Biochemist: What surface of the target does this nanobody cover?

Structural biologist: A mostly helical face of a TetR/AcrR family transcriptional regulator from Rhodobacterales. CDR1, CDR2 and some framework residues lie against the region near its N-terminus, while CDR3 reaches among neighbouring helices and alongside a loop. All the structures and binding outcomes here are computed, not measured.

Biochemist: The target sequence is: MSEAKNTGSGLSTRHRILNAAETLARTLGPANISLDAVAAAAGVSKGGLLYHFPSKARLLEGVVENHLKNLDISLKKQENSGQKNAVIISYLQHFLDEQDRNTHPPSGLLAALAENPQMLTPVREHTAVFLQRIRSNASDPDLATLAYLAVDGLRSAELLGTQVLGAAERRELIKRAMRCLADQPDRPPAVPPR

The starting nanobody is: QVQLQESGGGLVQAGGSLRLSCAASGSTDNIDFMGWYRQAPGKEREFVAGINSDGIKLYADSVKGRFTISRDNAKNTVYLQMNSLKPEDTAVYYCAVSLKSGSLFPFSLFDGKHYWGQGTQVTVSS

Backbone model:
Amino acid sequence: MSEAKNTGSGLSTRHRILNAAETLARTLGPANISLDAVAAAAGVSKGGLLYHFPSKARLLEGVVENHLKNLDISLKKQENSGQKNAVIISYLQHFLDEQDRNTHPPSGLLAALAENPQMLTPVREHTAVFLQRIRSNASDPDLATLAYLAVDGLRSAELLGTQVLGAAERRELIKRAMRCLADQPDRPPAVPPR
Amino acid sequence: QVQLQESGGGLVQAGGSLRLSCAASGSTDNIDFMGWYRQAPGKEREFVAGINSDGIKLYADSVKGRFTISRDNAKNTVYLQMNSLKPEDTAVYYCAVSLKSGSLFPFSLFDGKHYWGQGTQVTVSS
Repeated sequence: MSEAKNTGSGLSTRHRILNAAETLARTLGPANISLDAVAAAAGVSKGGLLYHFPSKARLLEGVVENHLKNLDISLKKQENSGQKNAVIISYLQHFLDEQDRNTHPPSGLLAALAENPQMLTPVREHTAVFLQRIRSNASDPDLATLAYLAVDGLRSAELLGTQVLGAAERRELIKRAMRCLADQPDRPPAVPPR
Repeated sequence: QVQLQESGGGLVQAGGSLRLSCAASGSTDNIDFMGWYRQAPGKEREFVAGINSDGIKLYADSVKGRFTISRDNAKNTVYLQMNSLKPEDTAVYYCAVSLKSGSLFPFSLFDGKHYWGQGTQVTVSS
């Protein structure tokens, strides 16, 4: 079949590769991605894939960057709602929604990070921006920061296999944080928190 | 909160065909990936085939050309057409579904969490 250009307003080759890689990462875990599998899933040659992503490390970095771009879009929707605390409450609610899924074998995320530490660079940059947007939207920026860190700690403990809190305990902690955030009065004078 | 019901397994002679179905119900609005894994006795569960909401199809090398994945979005149902079956295809086949719903956690795309079916036995006799 000829390599005719687009047959419509479909995804670019780069986007098709990233979509395929993301699907494989969610399906098999990031440690189990191969460039050959991604090329086949995207319907591109190995050479076409390597033109865009010269290595598995660069491909995984690209998948993470693309995912973070989509998270950024979601954050802007919350900021544009105009409601105080909408960003942090949405983040907490998404965490609660995730707790209802069935257990799976451990993902290969730690192994992928050990092999591809450059994946952390865009995550660190995103986290700094994300936290700043949480604080800017919050009635009490320090309280929102504490709530963010609580979720971050819970997720990190899951990743490391060091979680000691049961699912019900984790849900109740986050629900309490949400209640505390909802009860915060607006602070019309700009008195900085300590 | 997603329930999965598998059907279509059974006993078949080598060279034969089977069609597996998996219907998802419950909170199905954000289903992205639907697919099949299998586990033979004494082996780890392995990926077989799947399809995402954008229509990207994935196949394990061992089944390419013999198995076809398809999806009916209106019914939230995924199908696996298995042709030219071999004795080594004998396994319990599990339906798997993941949601598109985005955690704001940066690594959520890697968490590997699926909803799983109960499994359906496929046995291929020589």

Numbering is sequential along each chain, with no antibody scheme. What does F33G do to the starting design?

Structural biologist: The binder's Phe33, in CDR1, rests against target Thr27. The glycine mutant is predicted to be a much weaker binder, so the starting design remains the current lead. No reliable pose emerges, leaving no new contacts to read. Removing the side chain may cost packing and make the loop more flexible.

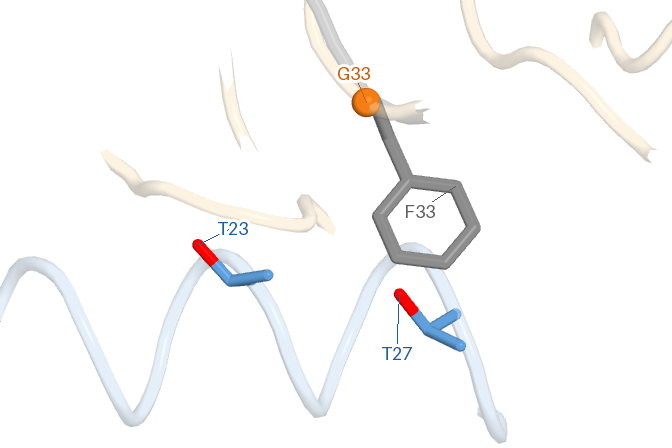
F33G laid onto the starting pose near target Thr23 and Thr27, with the old side chain gray, the new residue orange and target residues blue. The close-ups each come from a single predicted structure, whose polar contacts are dashed; the description keeps to bonds found in a majority of the models.

Biochemist: What about F33I/D54E/H114Y?

Structural biologist: Besides Phe33, this replaces the binder's Asp54 in CDR2, which grazes target Asn19, and His114 in CDR3, which lies against target His104. The modelled interaction gets much stronger, and this becomes the current lead.

Ile33 packs against target Thr23 and Arg26. Glu54, longer than aspartate, hydrogen-bonds to target His15. Tyr114 bonds to the backbone of target Arg26 and leans on target Pro105. The binder also gains hydrogen bonds from Asn52 to target Asn19, and from Ser98 and the Leu99 backbone to target Arg26. This richer polar network may explain the gain, but no single mutation can take the credit.

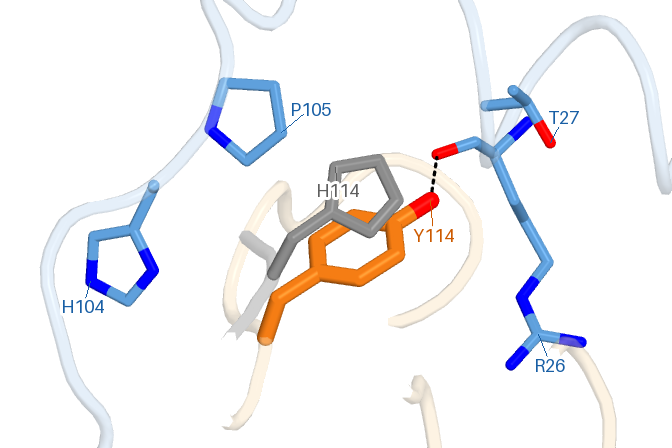
H114Y with target Arg26, Thr27, His104 and Pro105.

Biochemist: How does D111Y fare?

Structural biologist: The binder's Asp111, in CDR3, sits close to the like charge of target Glu98. Tyrosine is predicted to boost binding and is carried forward. Its ring lies along the target loop at His104, Pro105 and Pro106. Nearby contacts shift: the binder's Pro106 gains a backbone hydrogen bond to target His67, while its Gly102 loses one to target His94. The benefit probably combines relief of repulsion with the good fit of an aromatic ring against prolines.

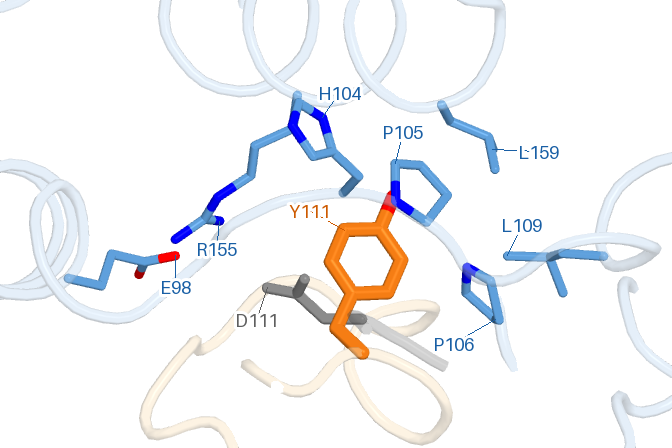
D111Y with target Glu98, His104, Pro105 and Pro106.

Biochemist: And I56F/L109S/G112R?

Structural biologist: The binder's Ile56, in CDR2, touches target Ala20 and Ala41. In CDR3, its Leu109 packs against target Glu22, Val63, Val64 and His67, and its Gly112 only brushes target Thr103. This mutant is far inferior by the score, so the current lead stands.

Phe56 meets target Asn19 and Ala20 but misses Ala41, and Ser109 loses both valines. Arg112 lies against target Arg26 and bonds to the backbone of target Thr27. The binder's backbone bond to target His67 passes from Pro106 to Phe105. Lost hydrophobic packing and neighbouring positive charges are plausible costs, though the mutations cannot be judged separately.

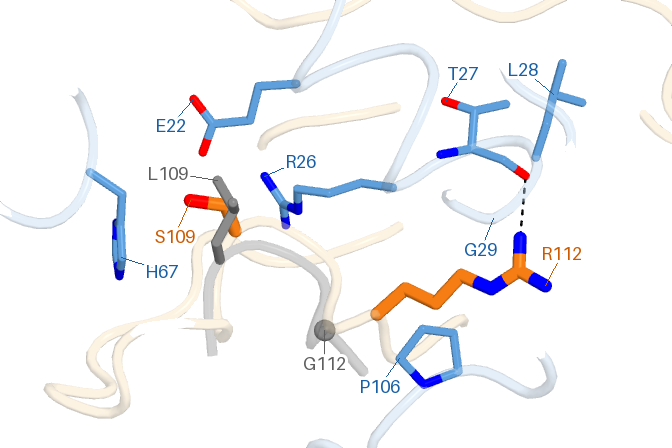
L109S/G112R with target Glu22, Arg26, Thr27 and His67.

Biochemist: What happens with G102D?

Structural biologist: The binder's Gly102, in CDR3, makes only glancing contact with target Arg101. Aspartate is expected to help, and this mutant becomes the current lead. The backbone hydrogen bond to target His94 returns, and the binder's Tyr111 now also touches target Thr103. No salt bridge appears, so aspartate may act by steadying the loop in a useful shape.

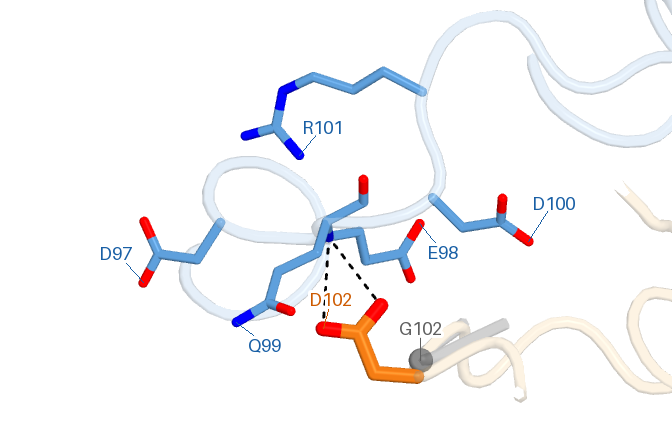
G102D beside the target stretch from Asp97 to Arg101.

Biochemist: What does N52A do?

Structural biologist: The binder's Asn52, in CDR2, hydrogen-bonds to target Asn19 and Thr23. Alanine is predicted to diminish binding sharply and is not kept. It scarcely reaches Thr23 and makes neither bond. The binder's Glu54 also loses its bond to target His15, and its Ser98 the bond to target Arg26. The amide, able to both donate and accept hydrogen bonds, seems to position this whole side of the interface.

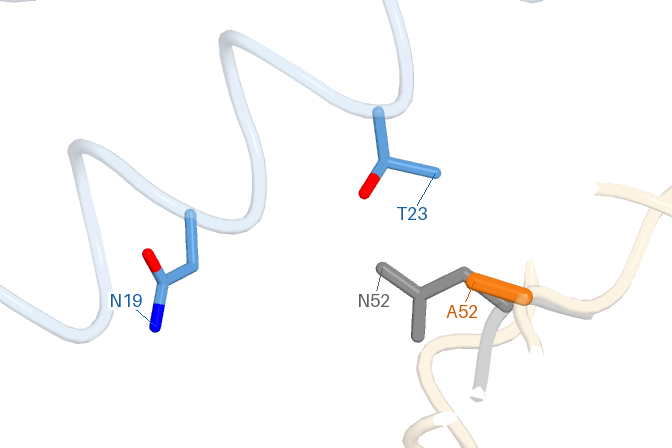
N52A with target Asn19 and Thr23.

Biochemist: How about L104P?

Structural biologist: The binder's Leu104, in CDR3, nestles among target Leu71, Leu75, Tyr91 and His94, and its backbone bonds to target Glu98. With proline the modelled interaction gets weaker, so leucine stays. Contact with Leu71 and the bond to Glu98 disappear, as does the bond from the binder's Pro106 to target His67. Proline is shorter and lacks a backbone NH, so it probably compromises both packing and hydrogen bonding.

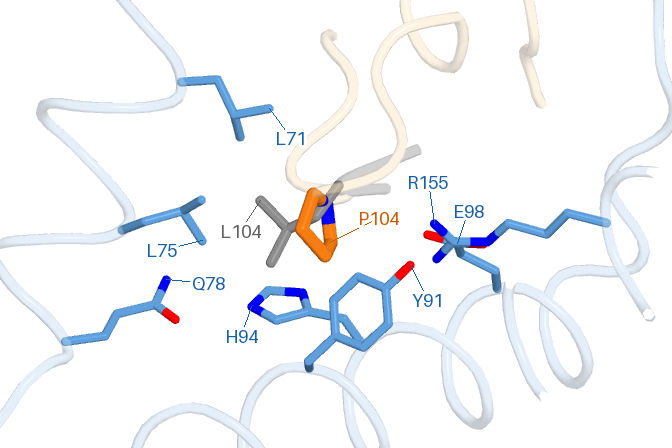
L104P with target Leu71, Leu75, Tyr91, His94 and Glu98.

Biochemist: And L104Y, at the same position?

Structural biologist: Replacing that nestled leucine with tyrosine is expected to hurt, and the current lead is unchanged. The ring keeps target Leu71 and Tyr91 and reaches Phe130, but leaves Leu75 and His94. Its backbone bonds to target Arg155 instead of Glu98, and the binder's Asp102 and Pro106 lose their backbone bonds. Taken with proline, this suggests that leucine's shape fills the pocket while keeping the loop properly aligned.

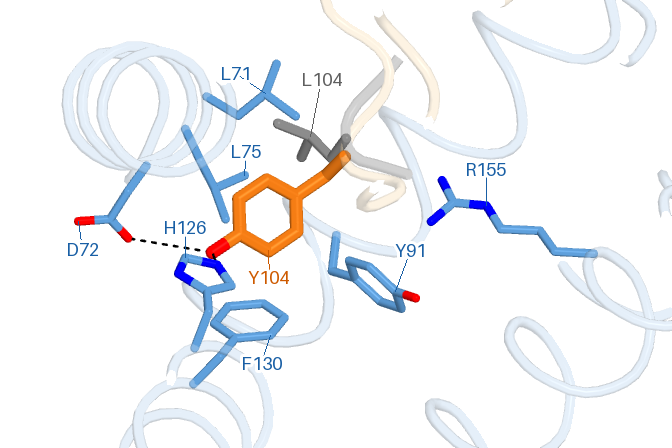
L104Y with target Leu71, Leu75, Tyr91, Phe130 and Arg155.

Biochemist: What about I56P?

Structural biologist: In the current lead, the binder's Ile56 covers target Asn19, Ala20 and Ala41. The proline mutant is expected to be a far weaker binder and is set aside. It retains just a faint touch on Asn19. The small alanines probably need a side chain that reaches out to them, and proline may also distort CDR2.

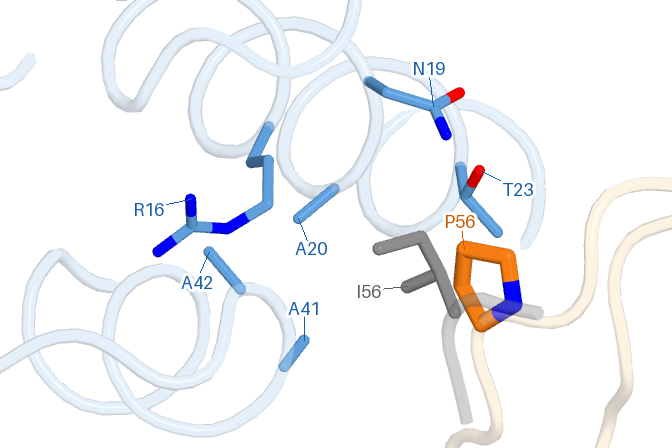
I56P with target Asn19, Ala20 and Ala41.

Biochemist: Does N30S change anything?

Structural biologist: The binder's Asn30, in CDR1, has no consistent contact with the target. The mutant is about level by the score and is not adopted. Serine makes no steady contact either, which likely explains the tolerance, although the binder's Ile56 slips away from target Ala41.

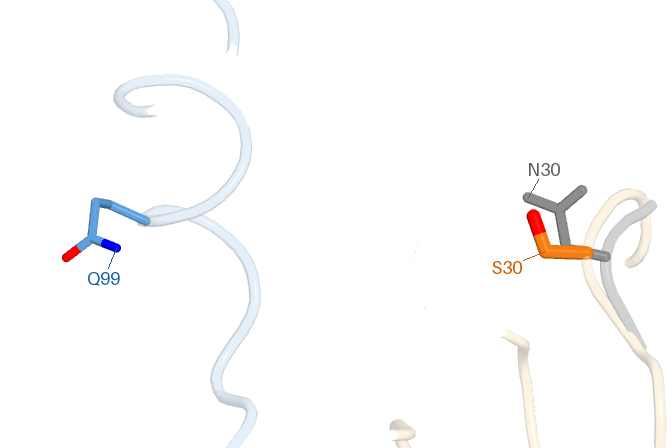
N30S with target Gln99.

Biochemist: What does L58V do?

Structural biologist: The binder's Leu58, in CDR2, lies across target Thr23, Leu24 and Thr27. Valine is predicted to diminish binding, so leucine is retained. Valine touches the same residues, and other contacts shift both ways: the binder's Ile33 and Tyr37 engage target Thr27, while its Ile56 leaves target Ala41 and its Tyr111 leaves target Thr103. The contacts give no clear explanation, though the shorter side chain may pack less snugly.

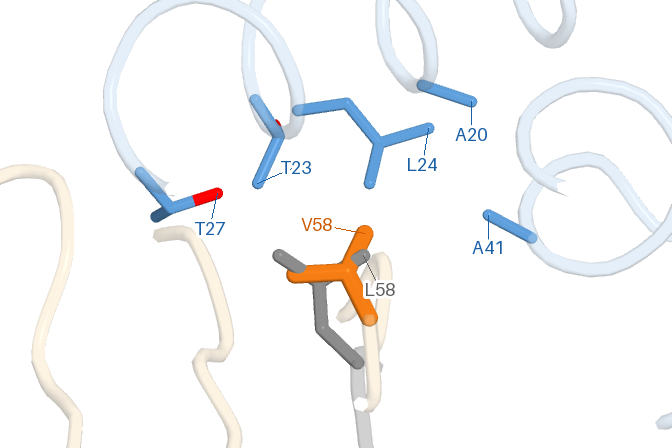
L58V with target Thr23, Leu24 and Thr27.

Biochemist: How does Y111W compare?

Structural biologist: The binder's Tyr111 runs along the target loop from Thr103 to Pro106. Tryptophan is inferior by the score and is dropped. Of that loop it keeps only Pro105, touching target Glu158 and Leu159 instead, and the binder's Leu104 loses its bond to target Glu98. The larger ring apparently cannot sit where tyrosine does.

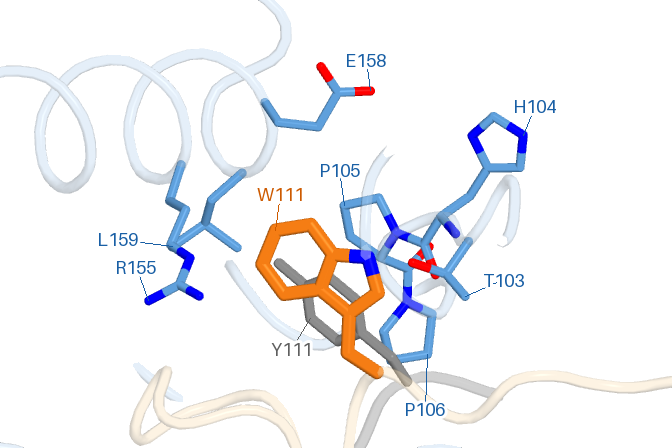
Y111W with target Thr103 through Pro106, Glu158 and Leu159.

Biochemist: And Y111L?

Structural biologist: This replaces the same ring along the target loop. The modelled interaction gets weaker, and tyrosine stays. Leucine touches only target Pro105. The binder's Ser103 gains a bond to target Arg155, but the backbone bonds to target Glu98 and His67 are lost. Since aspartate, tryptophan and leucine all trail tyrosine, covering the loop seems to matter beyond simply removing a charge or adding hydrophobic bulk.

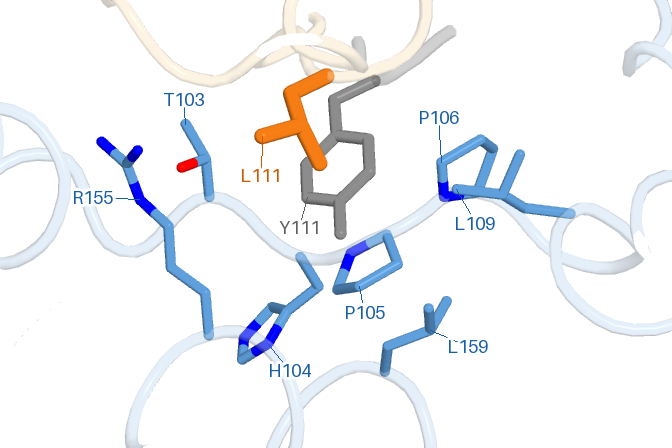
Y111L with target Thr103, His104, Pro105 and Pro106.

Biochemist: What happens with S98Y?

Structural biologist: The binder's Ser98, at the base of CDR3, hydrogen-bonds to target Arg26. Predicted binding is essentially unchanged, and the current lead stands. Tyrosine packs against Arg26 instead. The binder's Lys100 and Leu109 also engage that arginine, while its Leu99 and Asp102 lose backbone bonds. The gains and losses appear to cancel.

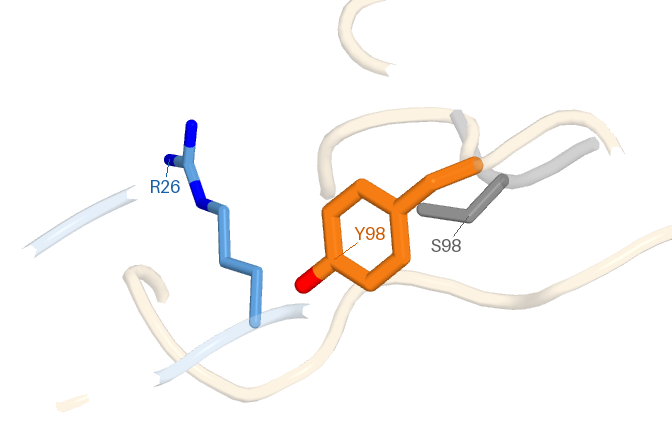
S98Y with target Arg26.

Biochemist: And S98L?

Structural biologist: It replaces the same serine bonded to target Arg26, and is expected to neither help nor hurt appreciably, so serine remains. Leucine also packs against Arg26, while the binder's Ile33 loses contact with it. Arginine offers a long aliphatic stem as well as a polar tip, which may be why either packing or hydrogen bonding serves here.

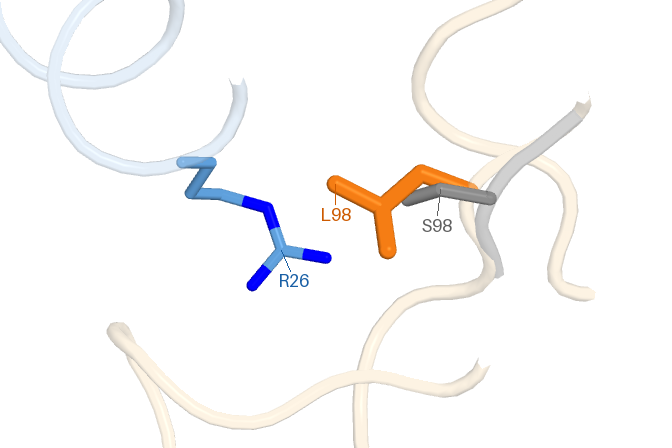
S98L with target Arg26.

Biochemist: What about K57Y?

Structural biologist: The binder's Lys57, in CDR2, just skims target Ala41. The tyrosine mutant is expected to be a weaker binder and is not carried forward. It bonds to the backbone of target Met1 and touches target Ala4. Meanwhile the binder's Leu58 loses target Thr23, its Pro106 the bond to target His67, and its Leu109 target Glu22. Contacts with a probably flexible terminus seem poor compensation for those on the helices.

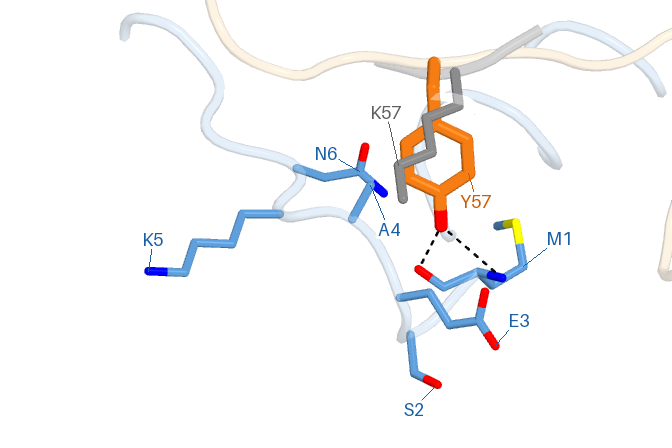
K57Y with the target's N-terminal residues Met1 through Asn6.

Biochemist: Which design comes out best overall?

Structural biologist: The one carrying F33I/D54E/G102D/D111Y/H114Y. It is predicted to bind far more strongly than the starting design, with a confidently modelled interface.

Its sequence is: QVQLQESGGGLVQAGGSLRLSCAASGSTDNIDIMGWYRQAPGKEREFVAGINSEGIKLYADSVKGRFTISRDNAKNTVYLQMNSLKPEDTAVYYCAVSLKSDSLFPFSLFYGKYYWGQGTQVTVSS

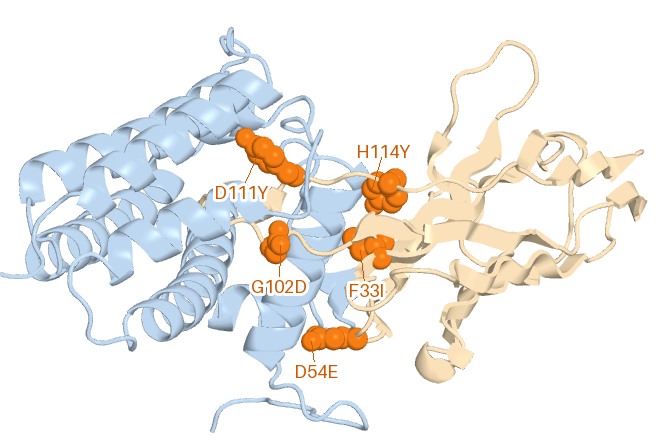
The final complex, with the target pale blue, the binder pale orange and the side chains that differ from the start as orange spheres.

Biochemist: So what does this target want from a binder?

Structural biologist: Along the target's N-terminal helix, the predictions favor an amide at binder position 52, bonding to target Asn19 and Thr23, surrounded by aliphatic packing from the binder's Ile56 and Leu58. Binder Ile33, Glu54 and Tyr114 are favored as a set.

In CDR3, they favor leucine at 104 for the pocket around target Leu71 and Tyr91, tyrosine at 111 along the target's proline-containing loop, and aspartate over glycine at 102. The binder's Phe105, Pro106, Phe107, Leu109 and Phe110 supply much of the modelled hydrophobic packing, though none is tested alone. Binder positions 30 and 98 tolerate the substitutions tried.

The predictions argue against stripping the side chain at binder position 33, losing the amide at 52, placing proline at 56 or 104, shortening Leu58, or putting an acid at 111 near target Glu98. They also discourage larger rings at 57, 104 and 111, which find new partners while giving up established contacts.